Design review: a minibinder against a Pasteurellaceae transcriptional regulator

This site asks one small protein to satisfy two kinds of chemistry. A target helix presents alanine, cysteine and tyrosine side chains that can be covered by nonpolar groups, while lysines and polar amides lie among and around them and are costly to bury without partners. The target is a transcriptional regulator from Pasteurellaceae, possibly a single domain of it, and the binder has 69 residues. Nothing here has been assayed: every structure and every effect on binding is a model's prediction.

Target sequence: MALNHAKGREEPPLPSNPKFRNLRFQTSPQELIAQVLKQEPSKWLSVKEITYQAMKLDGQEIEEVIPYKQSQTIACTLNYLKYKSLVEKCLIDNSQHWRLRTLEQG

Starting binder: MKIKPSTDELFYDLLEEIVDQYLKQKKAPTKEELRRLAKERGFPPEQVEEVVESLYEVLEWLKENFGED

Modelled complex:
Amino acid sequence: MALNHAKGREEPPLPSNPKFRNLRFQTSPQELIAQVLKQEPSKWLSVKEITYQAMKLDGQEIEEVIPYKQSQTIACTLNYLKYKSLVEKCLIDNSQHWRLRTLEQG
Amino acid sequence: MKIKPSTDELFYDLLEEIVDQYLKQKKAPTKEELRRLAKERGFPPEQVEEVVESLYEVLEWLKENFGED
């Protein structure tokens, strides 16, 4: 199906791009988190749930257990987004859960 | 209610603290400070060095992606 996909006119964004492997994600984690949280804006998601969906969007293979390095990058990025007032955190069952910040949140 | 959090949640809590310190003060803790914090937060002693290394790697990633100014 990928008609000209094998053609290397420009470097394709492969999941195994060496530079992006060191960053744990090929795409910006901020963009991936935004996409994940926008799917159900009212829902609180744990770090692991966000990591799982972000990895799927990023085209990564997911084993039975989410790798710590990806979840740690997601957690770091979530805290950056909280610093920018774009997401909010809540403790549910003593576990951090996150969603997009709402202006009417009481 | 005082429920002992899992080591994942301990990591996320400590990470929040060091990311906040970095973003507000442009100051990252040393590895020795990270060891002390990990022990104070209740990480098993056999996991402390792995935790410290992971936090250090994430801080390096943060610096590279969000800049220093």

The binder meets the target with its first and third helices. Each step makes two binder substitutions in the baseline, meaning the best design so far, and is compared with it.

Step 1. The Asp8Ser and Glu16Asp substitutions are predicted to compromise affinity. In the first helix, Asp8 forms a salt bridge with target Lys48, whereas the uncharged Ser8 finds no lasting partner. Asp16 is shorter than glutamate but still lies against target Asn79 and pairs with target Lys82 and Lys89. The lost charge pair at position 8 is therefore the likelier cause, and the baseline stands.

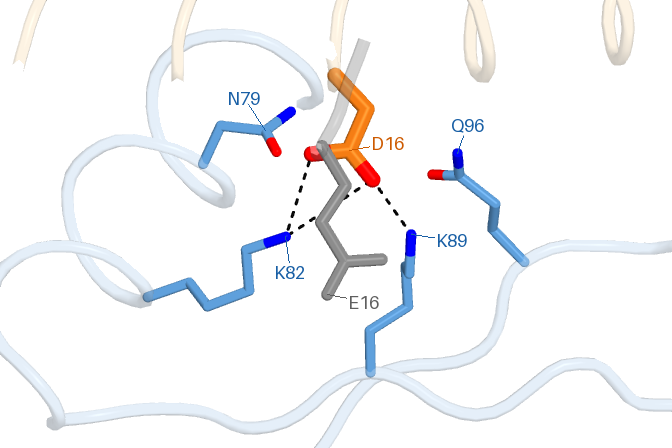
Glu16Asp near target Asn79, Lys82, Lys89 and Gln96, with the old side chain gray, the new one orange and target residues blue. Each close-up shows one of several predicted models, with close polar atoms joined by dashes; the discussion ignores those that don't recur across predictions.

Step 2. With Val58Gln and Asn65Met, both in the third helix, the modelled binder holds the target more firmly. Gln58 rests against target Gln72 and Cys76 as valine does, and neither residue at position 65 makes a consistent contact in this comparison. Glutamine adds reach and hydrogen-bonding capacity, and methionine adds nonpolar surface, but the contacts do not explain the gain. Both substitutions enter the baseline.

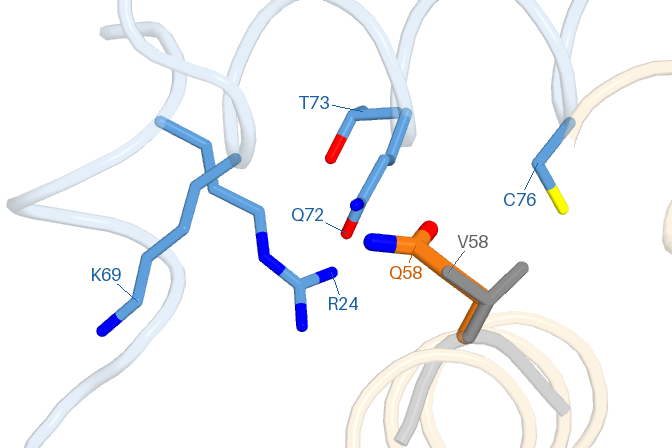
Val58Gln among target Arg24, Lys69, Gln72, Thr73 and Cys76.

Step 3. With Leu23Val and Glu57Asp, the binder is expected to bind less tightly. In the first helix, Val23 retains leucine's contacts with target Tyr80 and Tyr83, including a backbone hydrogen bond to the latter. In the third, Asp57 retains the salt bridge with target Arg24. The binder settles differently, however, perhaps to keep these partners within reach of shorter side chains. Neither substitution is kept.

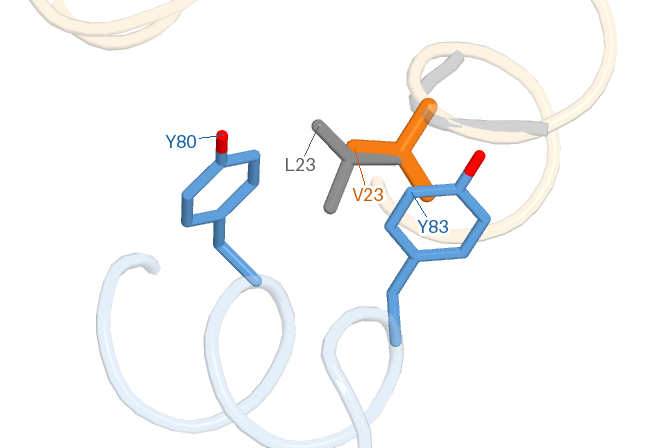
Leu23Val beside target Tyr80 and Tyr83, with the old binder laid onto the new pose.

Step 4. The Asp8Pro, Glu9Gln form of the binder grips the target less tightly in the model. Pro8 gives up all steady contact with target Lys48, and proline may also disturb the first helix. Gln9 keeps its hydrogen bond to target Ser95 but loses the one to the backbone of target Gln96. A new contact between binder Trp61 and target Asn22 does not appear to compensate, so the baseline remains.

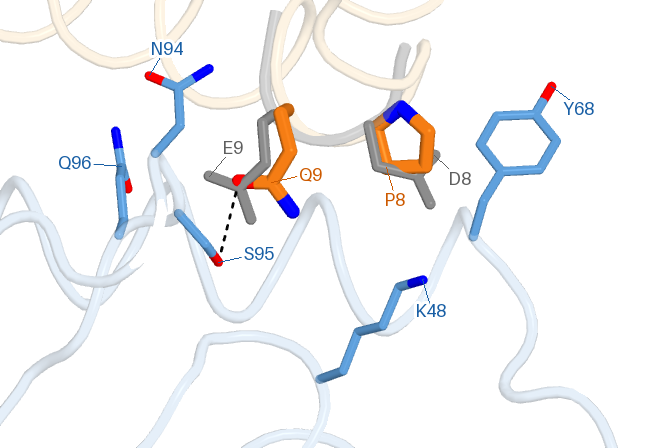
Asp8Pro and Glu9Gln with target Lys48, Tyr68, Asn94, Ser95 and Gln96.

Step 5. Incorporating Phe11Leu and Phe66Gln is predicted to reduce affinity. Leu11, in the first helix, still meets target Gln72. Phe66, late in the third helix, lies against target Gln30 and Tyr80, whereas Gln66 only grazes Tyr80. Binder Tyr12, Ser54 and Met65 gain contacts, but Leu15 leaves target Ala75 and Cys76, and Leu62 also leaves that cysteine. Removing the aromatic rings plausibly loosens the nonpolar centre of the interface. The pair is dropped.

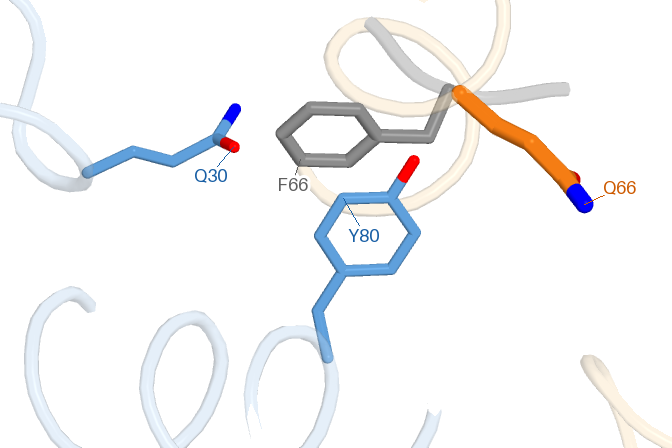
Phe66Gln beside target Gln30 and Tyr80.

Step 6. Next come Phe11Leu and Glu64Gln, which hurt predicted binding. Leu11 again stays on target Gln72. In the third helix, Glu64 has no regular partner, and Gln64 merely brushes target Lys19, Phe20 and Arg21. Binder Tyr12 and Ser54 gain contacts, but Leu15 exchanges target Ala75 for Gln72, and Trp61 loses target Cys76. Leu15 leaves Ala75 in both Leu11 variants, suggesting that Phe11 helps position its neighbours. The baseline is unchanged.

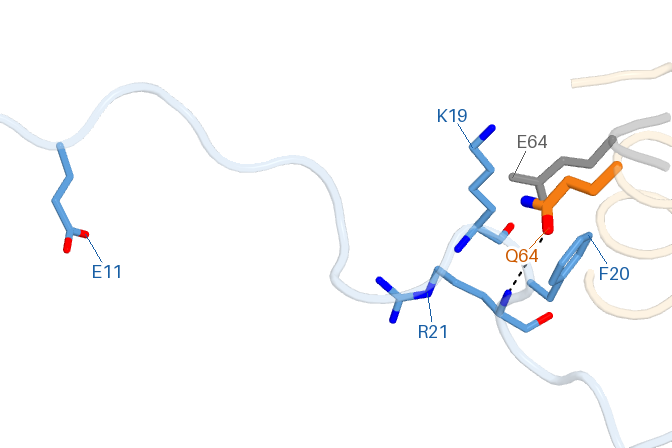
Glu64Gln near target Glu11, Lys19, Phe20 and Arg21.

Step 7. The Glu16Ile and Glu64Gln substitutions severely compromise predicted affinity, and the model finds no reliable placement for the binder. In the baseline, Glu16 bridges target Lys82 and Lys89, lies against target Asn79 and hydrogen-bonds to target Gln96. Isoleucine can supply neither the charge nor the hydrogen bond. Since the complex survives Gln64 in step 6, position 16 is the stronger suspect. Both are discarded.

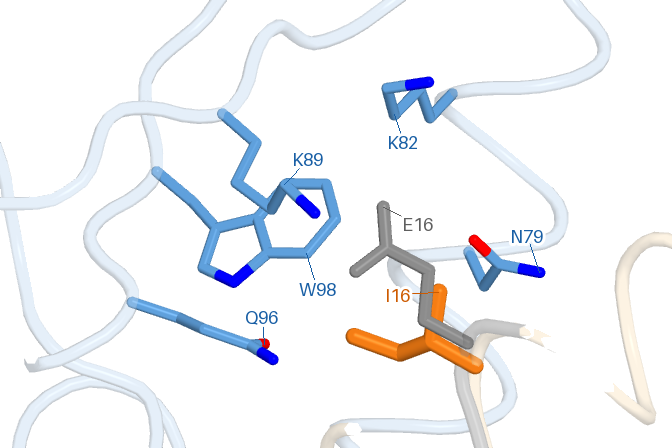
Glu16Ile with target Asn79, Lys82, Lys89, Gln96 and Trp98.

Step 8. With Glu9Asp and Lys24Leu, the modelled binder holds the target about as firmly as before. Asp9 keeps target Ser95 but no longer reaches the backbone of target Gln96. Late in the first helix, Leu24 sits against target Tyr83, which lysine only skims. Binder Asp20 gains a salt bridge with target Lys82, while Leu23 loses its backbone hydrogen bond to that tyrosine. These changes may offset one another, and the baseline stays.

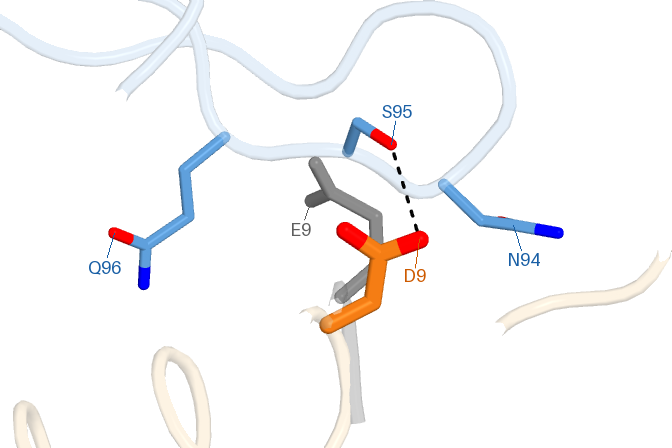
Glu9Asp beside target Asn94, Ser95 and Gln96.

Step 9. With Ile3Leu and Tyr12Thr, the binder is expected to bind far less tightly, with no dependable docked structure. Ile3, in the opening loop, has only a glancing contact with target Asn94. Tyr12, in the first helix, covers target Val47 and Ala75 and hydrogen-bonds to target Ser71 and, through a backbone link, Gln96. Threonine has a hydroxyl but lacks the ring's reach and area, which probably accounts for most of the loss. Neither is retained.

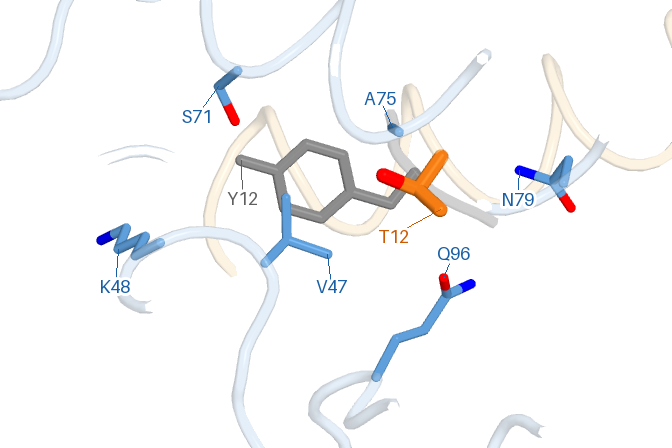
Tyr12Thr among target Val47, Lys48, Ser71, Ala75, Asn79 and Gln96.

Step 10. The Gln58Tyr, Glu64Trp form has a much weaker predicted grip on the target. Gln58 fits against target Gln72 and Cys76, whereas Tyr58 meets target Thr73 instead, and the binder as a whole moves. Trp64 makes only slight contact with target Asn17. A rigid ring may be too bulky for a position that accepts valine and glutamine, although the tryptophan could contribute. The baseline holds.

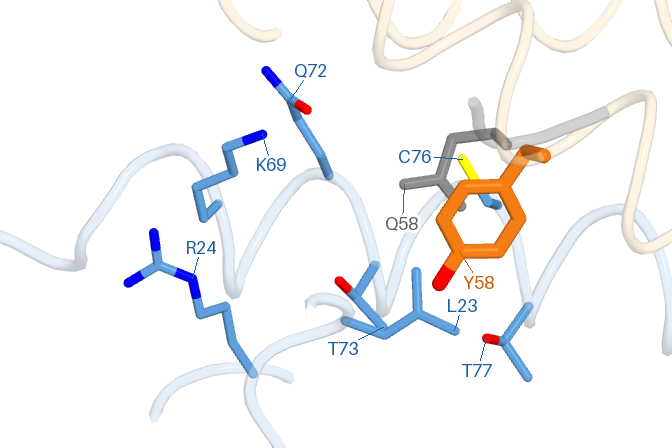
Gln58Tyr among target Leu23, Arg24, Lys69, Gln72, Thr73, Cys76 and Thr77.

Step 11. Incorporating Met1Gln and Leu23Val is predicted to boost affinity. Neither residue at position 1 engages the target. Val23 keeps target Tyr83 but gives up target Tyr80 and the backbone hydrogen bond, and binder Phe66 leaves target Gln30. Elsewhere, binder Tyr12 settles against target Ser71, Glu50 hydrogen-bonds to target Tyr68, and Ser54 to target Gln72. The gain may come from this reseating. Val23 also appears in step 3, so that loss may owe more to Asp57 or to the combination. Both substitutions join the baseline.

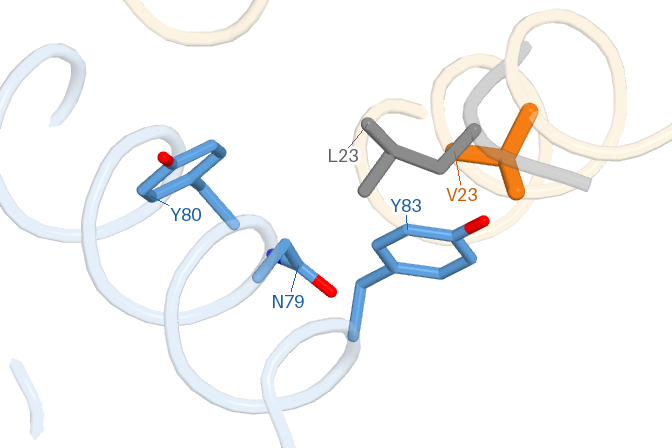
Leu23Val beside target Asn79, Tyr80 and Tyr83.

Step 12. Now consider Asp8Gln and Asp20Pro, which badly hurt predicted binding and leave no credible bound arrangement. Gln8 lacks the charge that pairs Asp8 with target Lys48. Asp20 has no persistent target contact, but it lies within the first helix, where proline removes a backbone hydrogen-bond donor and tends to cause a kink. Either effect could matter, and neither substitution is kept.

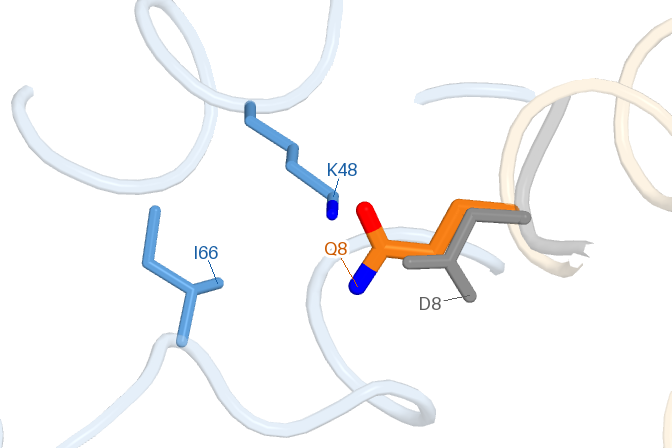
Asp8Gln near target Lys48 and Ile66, with the variant laid onto the earlier design's pose.

Step 13. The Asp8Gln and Lys24Arg substitutions sharply compromise affinity in the model. Gln8 leaves target Lys48 for target Tyr68, while binder Arg24 gains a contact with target Tyr83 that lysine lacks here. Along the third helix, Glu50 and Trp61 lose hydrogen bonds to target Tyr68 and Thr77 respectively, and Met65 loses target Gln30. With no proline involved, suspicion falls more heavily on position 8. The baseline stands.

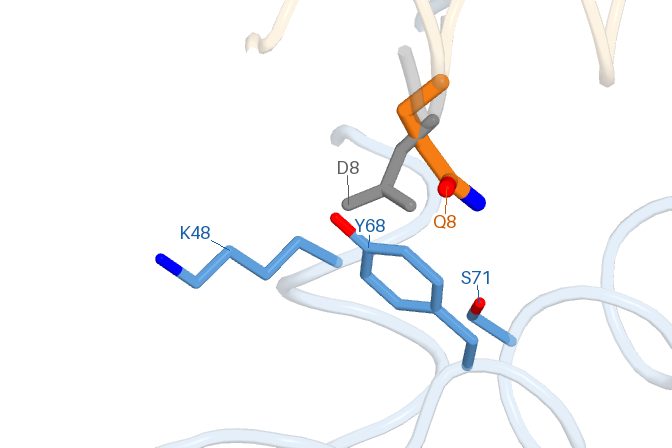
Asp8Gln with target Lys48, Tyr68 and Ser71.

Step 14. With Asp8Gln and Glu46Lys, the modelled binder holds the target far less firmly. Position 46, in the third helix, stays clear of the target with either charge. Gln8 again moves from target Lys48 to Tyr68 and now hydrogen-bonds to target Ser71. Binder Tyr12 loses its packing against that serine and its backbone link to target Gln96, and Glu50 loses target Tyr68, though Leu62 gains target Tyr80. Glutamine seems to compete for its neighbours' partners as well as forfeiting the salt bridge. Both are dropped.

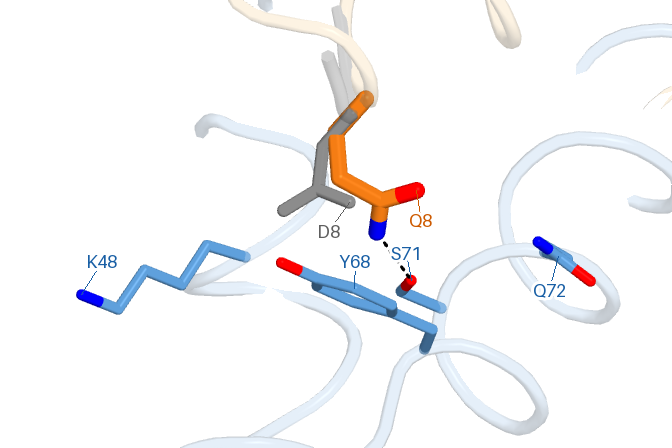
Asp8Gln with target Lys48, Tyr68, Ser71 and Gln72.

Step 15. With Asp13Tyr and Ser54Phe, the binder is expected to bind much less tightly, and its placement becomes uncertain. In the baseline, Asp13 in the first helix hydrogen-bonds to target Gln96, and Ser54 in the third to target Gln72. Large rings probably crowd these polar contacts, and phenylalanine cannot replace serine's hydrogen bond. The two effects cannot be separated, and the baseline remains.

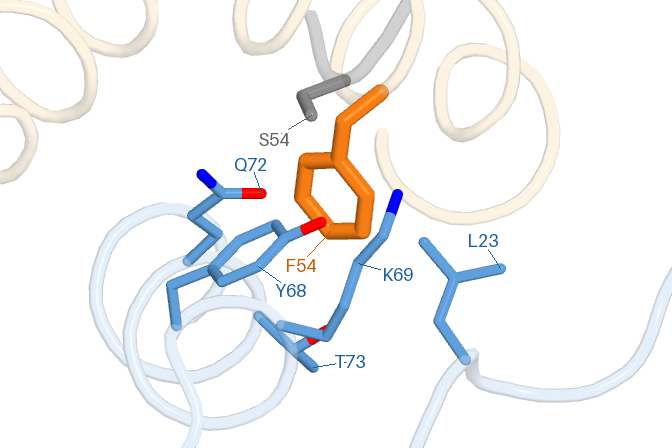
Ser54Phe near target Leu23, Tyr68, Lys69, Gln72 and Thr73, with the variant laid onto the earlier design's pose.

Step 16. The Ser54Asp, Glu68Ala form is predicted to grip the target about as tightly as the baseline. Asp54 preserves the hydrogen bond to target Gln72 and also rests against it, consistent with room for a small polar residue. Binder position 68, at the end of the third helix, has no stable contact either way. Binder Glu57 switches its salt bridge from target Lys69 to Arg24, and Met65 loses a backbone hydrogen bond to target Tyr80. The pair is not adopted.

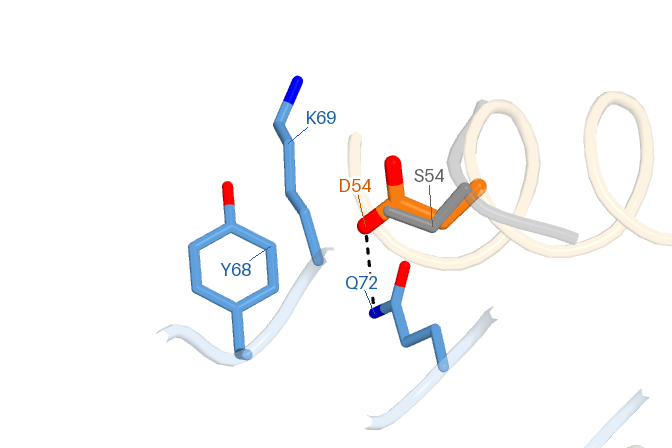
Ser54Asp beside target Tyr68, Lys69 and Gln72.

The best design overall comes from step 11 and carries Met1Gln, Leu23Val, Val58Gln and Asn65Met. Its predicted binding is far better than the starting binder's, and its interface is modelled with confidence.

Final binder: QKIKPSTDELFYDLLEEIVDQYVKQKKAPTKEELRRLAKERGFPPEQVEEVVESLYEQLEWLKEMFGED

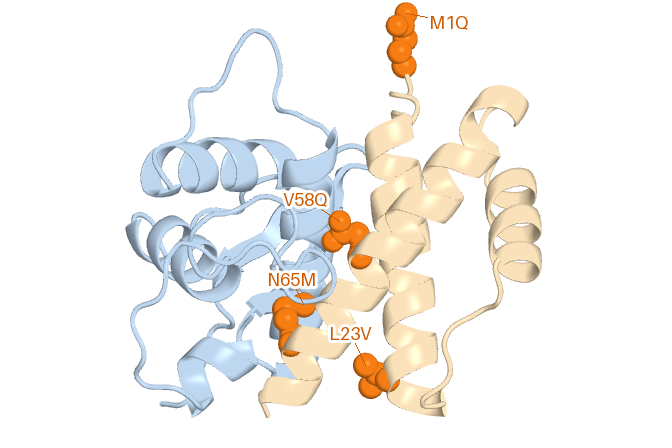
The final complex, with the target pale blue, the binder pale orange and side chains that differ from the start as orange spheres.

Because substitutions come in pairs, preferences at single positions are inferences. On the first helix, the predictions favor acids facing the target's lysines: Asp8 for target Lys48, and Glu16 for target Lys82 and Lys89. Every variant lacking Asp8 fares worse. They also favor Tyr12 over target Val47, Ser71 and Ala75, Phe11 beside target Gln72, and Asp13 for target Gln96. Valine suffices at position 23, while positions 9 and 24 appear to allow some variation.

On the third helix, the predictions favor serine or aspartate at 54 for target Gln72, Glu57 near the target's basic residues, and Gln58, which in the final model hydrogen-bonds to target Thr73. In that model, binder Leu15, Trp61, Leu62 and Met65 enclose target Cys76, while Met65 and Phe66 cover target Tyr80. The changes to avoid are neutralizing positions 8 or 16, removing the rings at 11, 12 or 66, putting bulky aromatics at 13, 54 or 58, and placing proline in the first helix.